A nanobody against a MerR family transcriptional regulator

The target was a MerR family transcriptional regulator from Lactobacillaceae, possibly a single domain of the protein.

Target sequence: MKISEIAKLTGTPISTIRYYDDLGLLCSVQRNQQQQREFSEEDVVWLKKLKKLHASGLTLGTLAQYVCISDQDKSARIKRQELLLRQKNKILADMDQLRDALSVIDDEIDSPTFFEK

Starting nanobody (VHH): DVQLQASGGGSVQAGGSLRLSCVASQNLSDFLAMGWYRQVPGSQRERVALITNEGSTYAGSVEGRFTISRDNAKNSIYLQMNNLKPEDSAVYYCRALDNGSYWGQGTQVTVSS

The predicted pose of the binder on its target:
């Protein structure tokens, strides 16, 4: 499929897809005889997954270091797992902070002191 | 295990309409993309339409005549096929994609001139 089609299917601007490809984030993108990018259904799935990983707090620069590396590279598999575990722990810490913030708000709802002296 | 059940095929005269249905055994939100494919004996299976949360696309030969849609409450996708032509005759398959690929059983569409 053409870049305009995968852009529509993923809700991603064409320029962003080109940028991701230039960063090496789109592992299996091929070019036709006219040097135009061609995408598969698997590329649609991959781009949606990549956007979810980025939205979880992993930067594009970090992702570019570890995605699209062969499964035969054992050290890369270990580093990717360490990356994901580190991000998981950061998310858990953020959840604890949000839980504490919610408790503060709930206390003000139950006992409205507002901003009184 | 994901199961997809396709239905709605049949015989129709050229210019007619059919609506295909595909019911998934799981919530459609579990899939990243879904679609319809068709195959004529002796040919490769070809993509007809794809749908995601963000949008849909169609093969050029069916654009303007076919509409893919979904109903998350019924775990179903549909293919509304209008202004059918004899070249649309094929076995139609539904497909769901996540980290893997799942295919429904085919439903025959036959368009007579």
């Amino acid at each position: 499929m053409k870049i305009s089609e995968i852009a529509k299917l993923t809700g991603t601007p064409i320029s962003t897809i080109r940028y991701y490809d230039d960063l090496g984030l789109l592992c299996s993108v091929q070019r036709n005889q006219q040097q135009q990018r061609e995408f598969s259904e698997e590329d649609v799935v991959w781009l949606k997954k990549l956007k979810k990983l980025h939205a979880s707090g992993l930067t594009l620069g970090t992702l570019a270091q570890y995605v699209c590396i062969s499964d035969q590279d054992k050290s890369a598999r270990i580093k990717r797992q360490e990356l994901l575990l580190r991000q998981k722990n950061k998310i858990l810490a953020d959840m604890d902070q949000l839980r504490d913030a919610l408790s503060v708000i709930d206390d003000e709802i139950d006992s409205p002191t507002f901003f009184e002296k | 295990d994901v199961q997809l059940q396709a239905s709605g095929g049949g015989s129709v005269q050229a210019g007619g309409s059919l609506r295909l249905s595909c019911v998934a055994s799981q919530n459609l939100s579990d899939f990243l993309a879904m679609g319809w494919y068709r195959q004529v004996p002796g040919s490769q299976r070809e993509r007809v339409a794809l749908i995601t949360n963000e949008g849909s696309t169609y093969a050029g030969s069916v654009e303007g005549r076919f509409t893919i849609s979904r109903d998350n409450a019924k775990n179903s996708i549909y293919l509304q096929m209008n202004n059918l032509k004899p070249e649309d005759s094929a076995v139609y398959y539904c497909r769901a994609l996540d980290n893997g690929s799942y295919w429904g059983q085919g439903t025959q569409v036959t368009v007579s001139s």

The site comprised two mainly helical patches of the target. One held Glu5, Lys8, Leu9 and Thr10, flanked by loop residues Met1 and Gly11; the other held Glu41, Glu42, Val44, Val45 and Lys48, beside loop residue Phe39. The nanobody met the first chiefly through CDR2, and the second through CDR1, CDR3 and its framework.

Numbering is sequential along each chain and follows no antibody scheme. All structures and outcomes came from computation, not experiment. Each step mutated the incumbent, the best binder design so far.

1. Glu54Asp and Asn99Ser were introduced, and predicted binding was essentially unchanged. The shorter acid kept the contacts with target Thr10 and Gly11 and the salt bridge to Lys48. Serine gave up a hydrogen bond to target Lys49, suggesting that this bond mattered little. The starting design remained the incumbent.

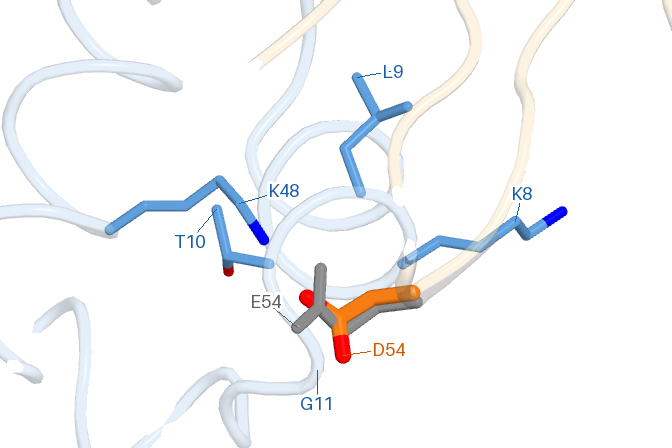
Glu54Asp beside target Thr10, Gly11 and Lys48, with the old side chain gray, the new one orange and target residues blue. Each close-up shows one of several predicted models, with close polar atoms joined by dashes; the text follows the consensus of the predictions, so the two can differ.

2. Leu50Tyr with Gly55Glu yielded a far looser predicted binder. Leucine had rested against target Leu9 and Glu41, while glycine had grazed Lys8 and Leu9. The variant could not be placed reliably, so no contacts were available to explain the loss.

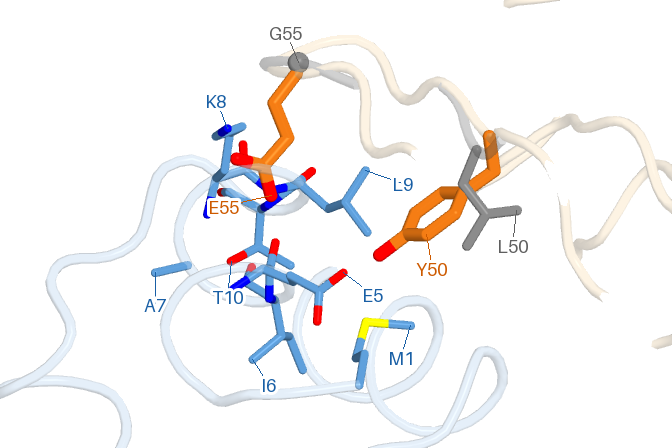
Leu50Tyr and Gly55Glu, overlaid on the earlier pose, near target Glu5, Lys8 and Leu9.

3. Modelled binding for the Glu54Trp and Thr57Trp variant seemed far weaker than the incumbent's. Glutamate had paired with target Lys48, and threonine had lain against target Glu5 and Leu9. Two indole rings may have been too bulky here, although no dependable complex emerged to show it.

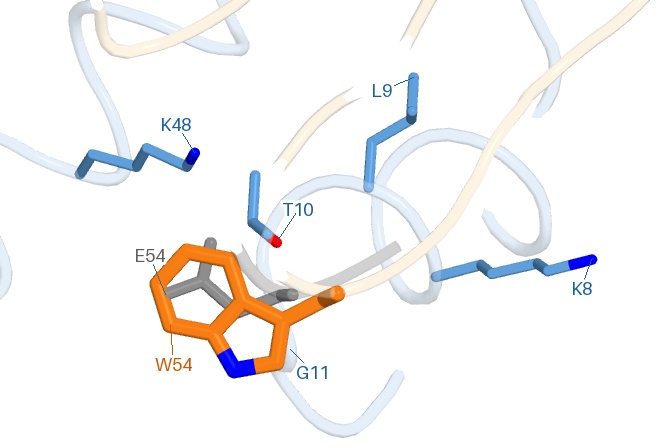
Glu54Trp near target Thr10, Gly11 and Lys48.

4. Leu32Arg and Leu97Tyr were introduced, and predicted binding declined steeply. Both leucines had touched target Val45, and the variant's position was uncertain. Arginine may have been repelled by target Lys48 and Lys49, which binder Leu32 had also contacted.

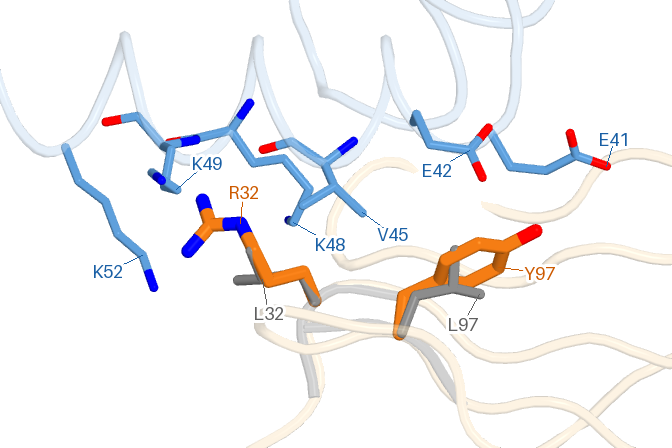
Leu32Arg and Leu97Tyr, overlaid on the earlier pose, near target Glu41, Val45, Lys48 and Lys49.

5. Thr52Val with Arg95Leu gave a binder expected to be far looser. Threonine had hydrogen-bonded to the backbone of target Leu9, and arginine had formed a salt bridge with target Glu42. Neither nonpolar replacement could supply such bonds, which may explain why no convincing arrangement was found.

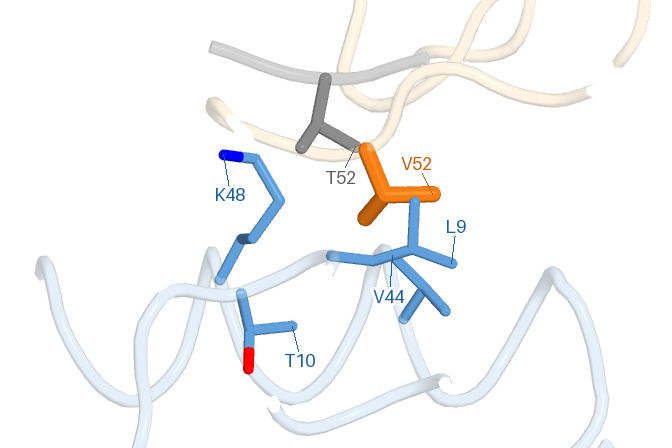
Thr52Val, overlaid on the earlier pose, near target Leu9, Thr10 and Val44.

6. Computed affinity with Leu97Phe and Asn99Arg seemed lower than the incumbent's. Phenylalanine preserved the contacts with target Glu41 and Val45. Arginine, however, replaced a hydrogen bond to target Lys49 with a nearby positive charge, making repulsion a plausible cause.

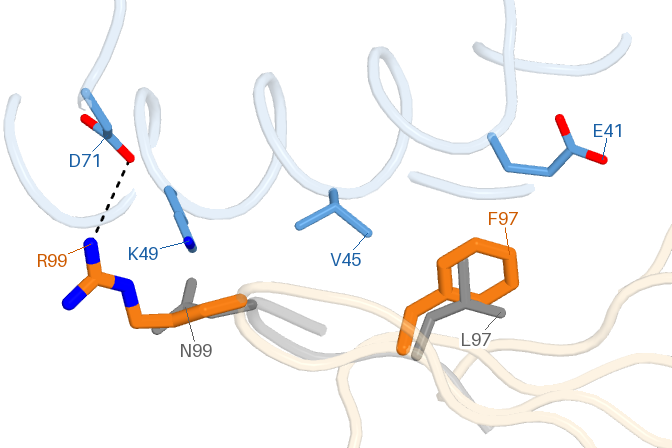
Leu97Phe and Asn99Arg near target Glu41, Val45 and Lys49.

7. Leu32Asp and Ala33Ile were introduced, and predicted binding improved. Aspartate stayed against target Val45 and Lys48, left Lys49 and added a backbone hydrogen bond to Lys48. Isoleucine reached target Val44, whereas alanine had lacked a steady partner. Binder Glu54 gained contact with target Leu9, and binder Leu97 with target Glu42. These gains apparently outweighed the loss of the salt bridge to target Lys48, the hydrogen bond to Lys49 and some packing on Glu41. Neither mutation could be credited alone, and both passed into the new incumbent.

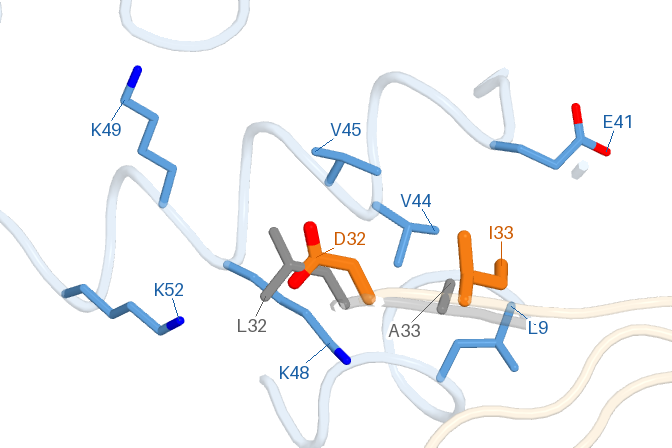
Leu32Asp and Ala33Ile near target Val44, Val45 and Lys48.

8. Ile51Gly with Gly55Lys yielded a far looser modelled binder. Both original residues had only brushed the target. Lysine now met target Lys8 and binder Ile33 reached target Leu9, but Gly51 had no steady partner. Binder Thr52 and Glu54 lost their hold on that leucine, including the threonine's hydrogen bond, suggesting that CDR2 had been reshaped.

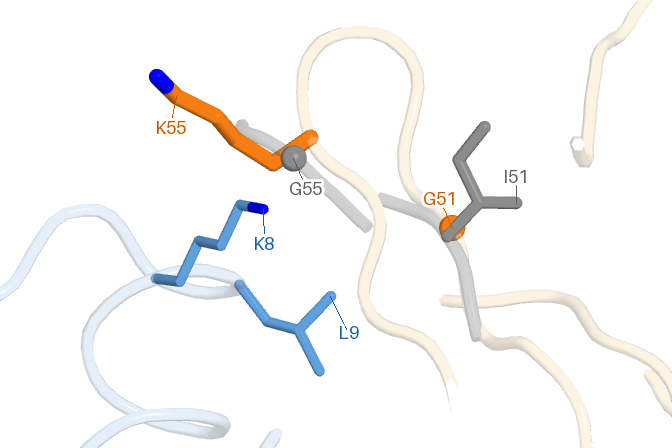
Gly55Lys and Ile51Gly near target Lys8 and Leu9.

9. Predicted binding for the Asp32Glu and Leu50Tyr variant seemed weaker than the incumbent's. Yet glutamate added salt bridges to target Lys48 and Lys52, while tyrosine extended to target Met1 and Glu5 and hydrogen-bonded to Glu41. Binder Thr57 also bonded to target Glu5. These richer contacts did not explain the decline.

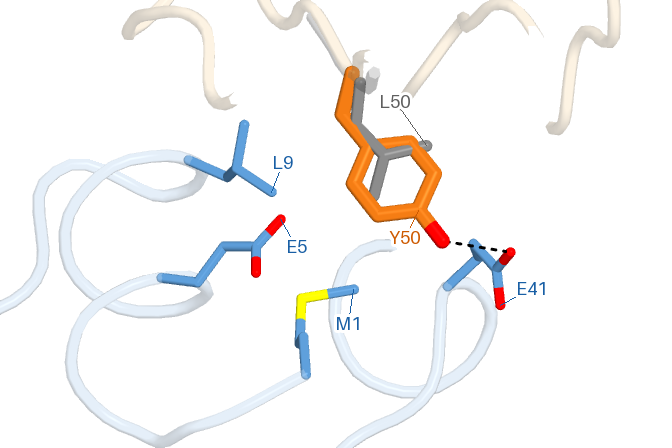
Leu50Tyr near target Met1, Glu5, Leu9 and Glu41.

10. Ile33Glu and Ser56Tyr were introduced, and computed binding fell sharply. Isoleucine had covered target Val44, while serine had skimmed Lys8 and Leu9. No trustworthy complex resulted, but a carboxylate would plausibly be ill suited beside that valine and the target's acidic Glu41.

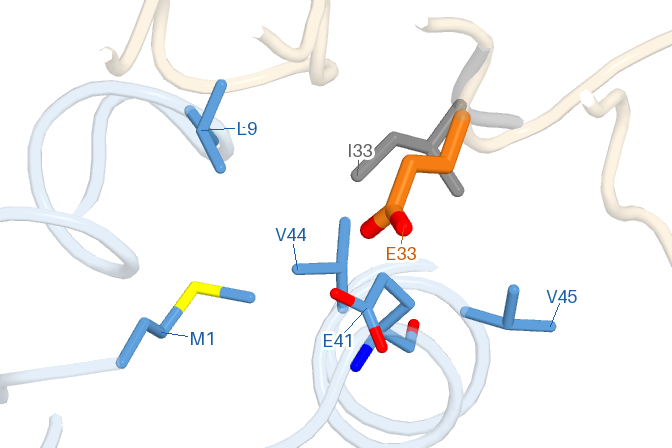
Ile33Glu, overlaid on the earlier pose, near target Glu41, Val44 and Val45.

11. Leu50Ile with Thr57Ser produced a far looser predicted binder. Both positions still touched target Leu9, but isoleucine lost Glu41, and serine traded packing against Glu5 for a hydrogen bond. Binder Asp32 lost its bond to target Lys48, and binder Leu97 its contact with target Glu42. Even conservative changes of shape apparently unsettled the wider interface.

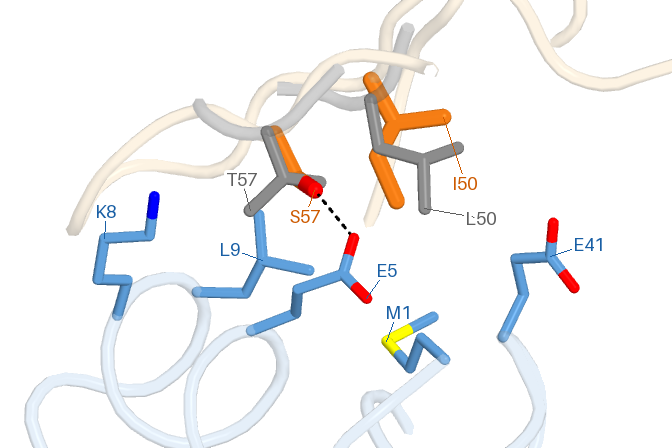
Leu50Ile and Thr57Ser near target Glu5, Leu9 and Glu41.

12. Modelled affinity with Glu54Tyr and Thr57Val seemed higher than the incumbent's. The target partners were unchanged: Leu9, Thr10 and Gly11 for tyrosine, and Glu5 and Leu9 for valine. Less polar side chains may have fitted better around the leucine, with valine keeping threonine's branched shape while replacing its hydroxyl with a methyl group. This variant became the incumbent.

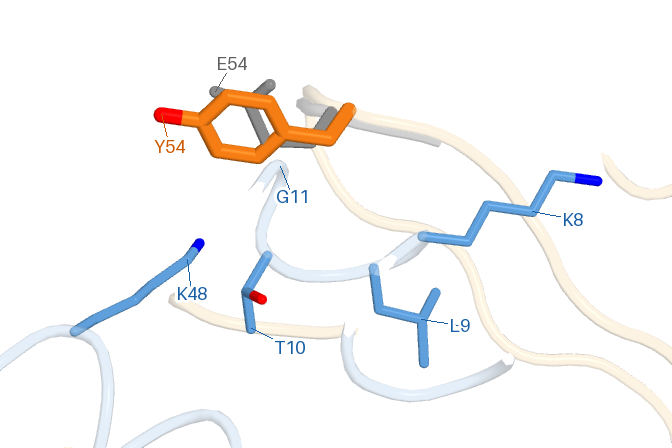
Glu54Tyr near target Leu9, Thr10 and Gly11.

13. Ile33His and Leu97His were introduced, and predicted binding declined greatly. His33 kept the incumbent's contacts with target Glu41 and Val44, but His97 lost Glu41 and Glu42, retaining only Val45. Binder Arg95 lost its salt bridge to target Glu42, and binder Ser56 lost a backbone hydrogen bond that it had by then formed with target Lys8. Flat, polar rings seemed poor substitutes for this aliphatic pair.

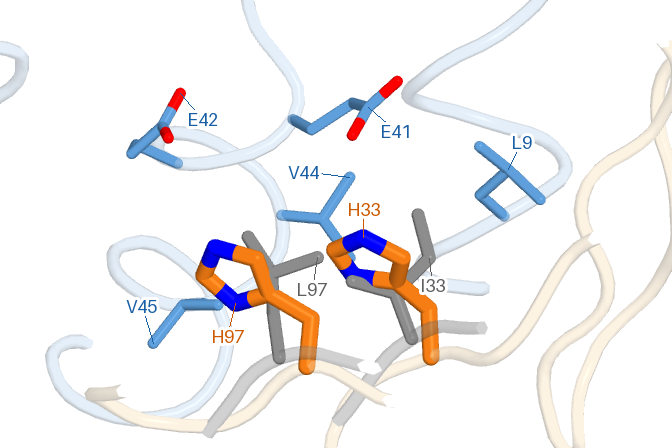
Ile33His and Leu97His near target Glu41, Glu42, Val44 and Val45.

14. Gly55Trp with Leu97Asn yielded a far looser computed binder. Glycine had lain at the edge of target Lys8 and Leu9, and leucine had spanned Glu41, Glu42 and Val45. With the variant's placement unresolved, strain in CDR2 and lost nonpolar contact both remained possible causes.

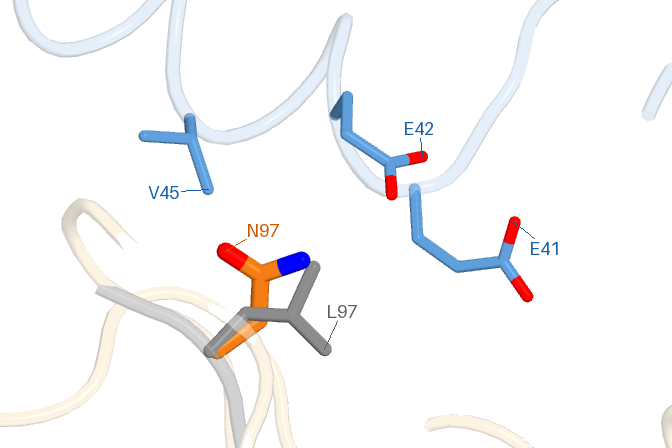
Leu97Asn, overlaid on the earlier pose, near target Glu41, Glu42 and Val45.

15. Predicted binding for the Ile33Leu and Tyr54Glu variant seemed level with that of the incumbent, which was retained. Leucine still touched target Glu41 and Val44, and glutamate still touched Leu9, Thr10 and Gly11. The tyrosine ring thus appeared dispensable, hinting, without proof, that binder Val57 had mattered more in step 12.

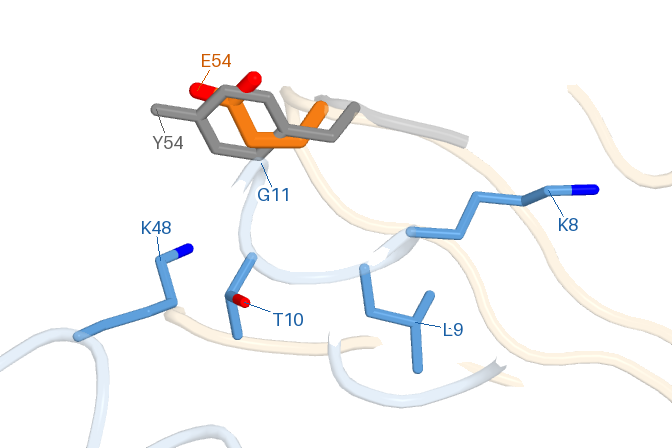
Tyr54Glu near target Leu9, Thr10 and Gly11.

16. Thr52Met and Val57Lys were introduced, and modelled binding dropped steeply. No reliable complex was obtained. Methionine lacked the hydroxyl for bonding to the backbone of target Leu9, and lysine brought a charge where valine had covered that residue, so either could have contributed.

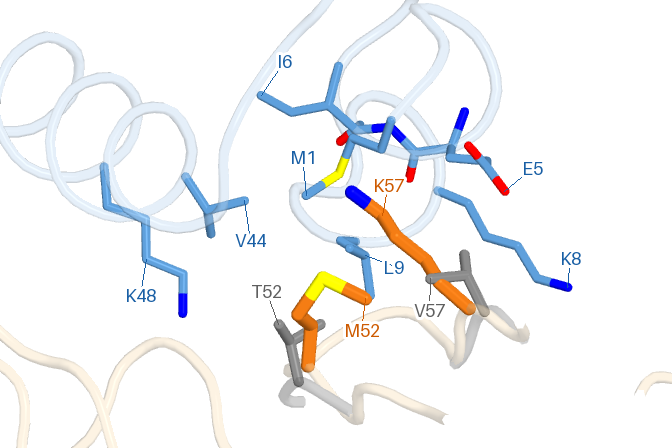
Val57Lys and Thr52Met, overlaid on the earlier pose, near target Glu5, Lys8 and Leu9.

17. Ile33Phe with Tyr54Trp gave a binder expected to be far looser. Both rings kept their predecessors' partners, but the binder's Leu50, Ser56 and Arg95 lost their respective interactions with target Glu41, Lys8 and Glu42. The added bulk may have wedged the surfaces apart.

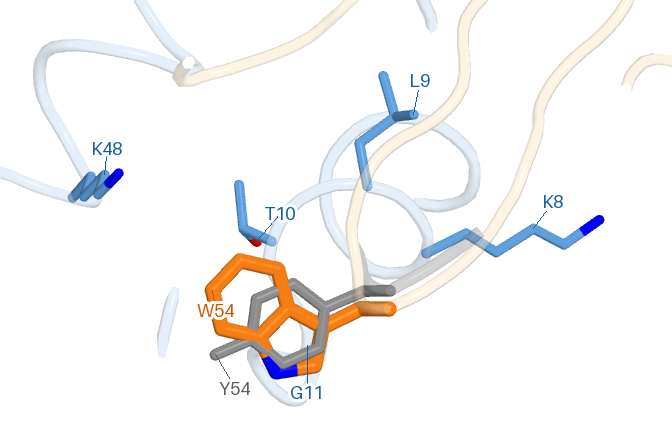
Tyr54Trp near target Leu9, Thr10 and Gly11.

18. Computed affinity with Ile33Val and Ser56Thr seemed about equal to that of the incumbent, which stayed. Valine kept target Val44 but lost Glu41, and threonine gave up the backbone hydrogen bond to target Lys8. Neither lost contact appeared essential.

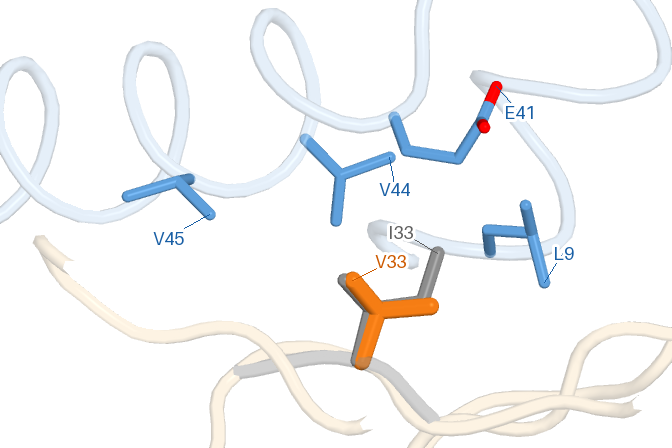
Ile33Val near target Glu41, Val44 and Val45.

19. Ile33Leu and Thr52Met were introduced, and predicted binding declined. Leucine added target Leu9, while methionine spread to Thr10, Val44 and Lys48 but forfeited the hydrogen bond to the Leu9 backbone. The binder's Asp32, Tyr54 and Leu97 lost contact with target Val45, Leu9 and Glu42, respectively. Since Ile33Leu had been tolerated in step 15, methionine was the likelier cause.

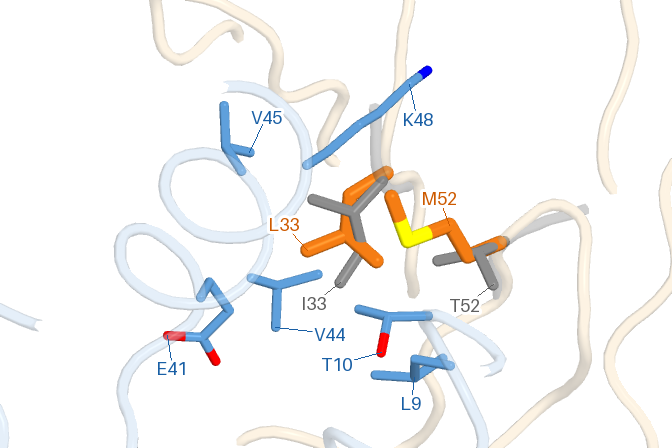
Ile33Leu and Thr52Met near target Leu9, Thr10, Val44 and Lys48.

The best design was that of step 12, carrying Leu32Asp, Ala33Ile, Glu54Tyr and Thr57Val. Its predicted binding was far better than the starting nanobody's, and its interface was modelled with moderate confidence.

Final sequence: DVQLQASGGGSVQAGGSLRLSCVASQNLSDFDIMGWYRQVPGSQRERVALITNYGSVYAGSVEGRFTISRDNAKNSIYLQMNNLKPEDSAVYYCRALDNGSYWGQGTQVTVSS

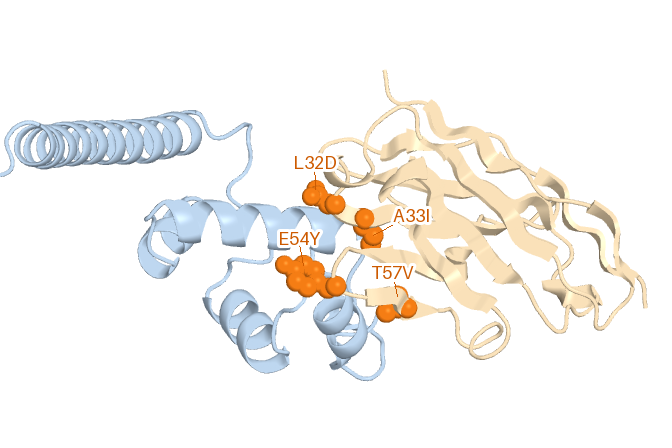
The whole final complex, with the target pale blue, the binder pale orange and side chains that differ from the start as orange spheres.

Around target Leu9, the predictions favored a close-fitting CDR2, with Leu50 and Val57 supplying nonpolar contact and Thr52 bonding to the target backbone. Binder position 54 accepted either tyrosine or an acid. On the other helix, they favored binder Asp32 beside target Lys48, an aliphatic isoleucine, leucine or valine at binder position 33 against target Val44, and binder Leu97 over target Val45. The target's acids kept polar partners: binder Tyr37 and Arg47, never varied, for Glu41, and binder Arg95 for Glu42.

The predictions disfavored binders with rings or an acid at position 33, tryptophan at 54, arginine at 32 or 99 near the target's lysines, or replacements of Leu50, Thr52, Gly55, Arg95 or Leu97, although each warning rested on paired mutations. Overall, they favored compact side chains that preserved the fit to both helices over larger ones that merely added contacts.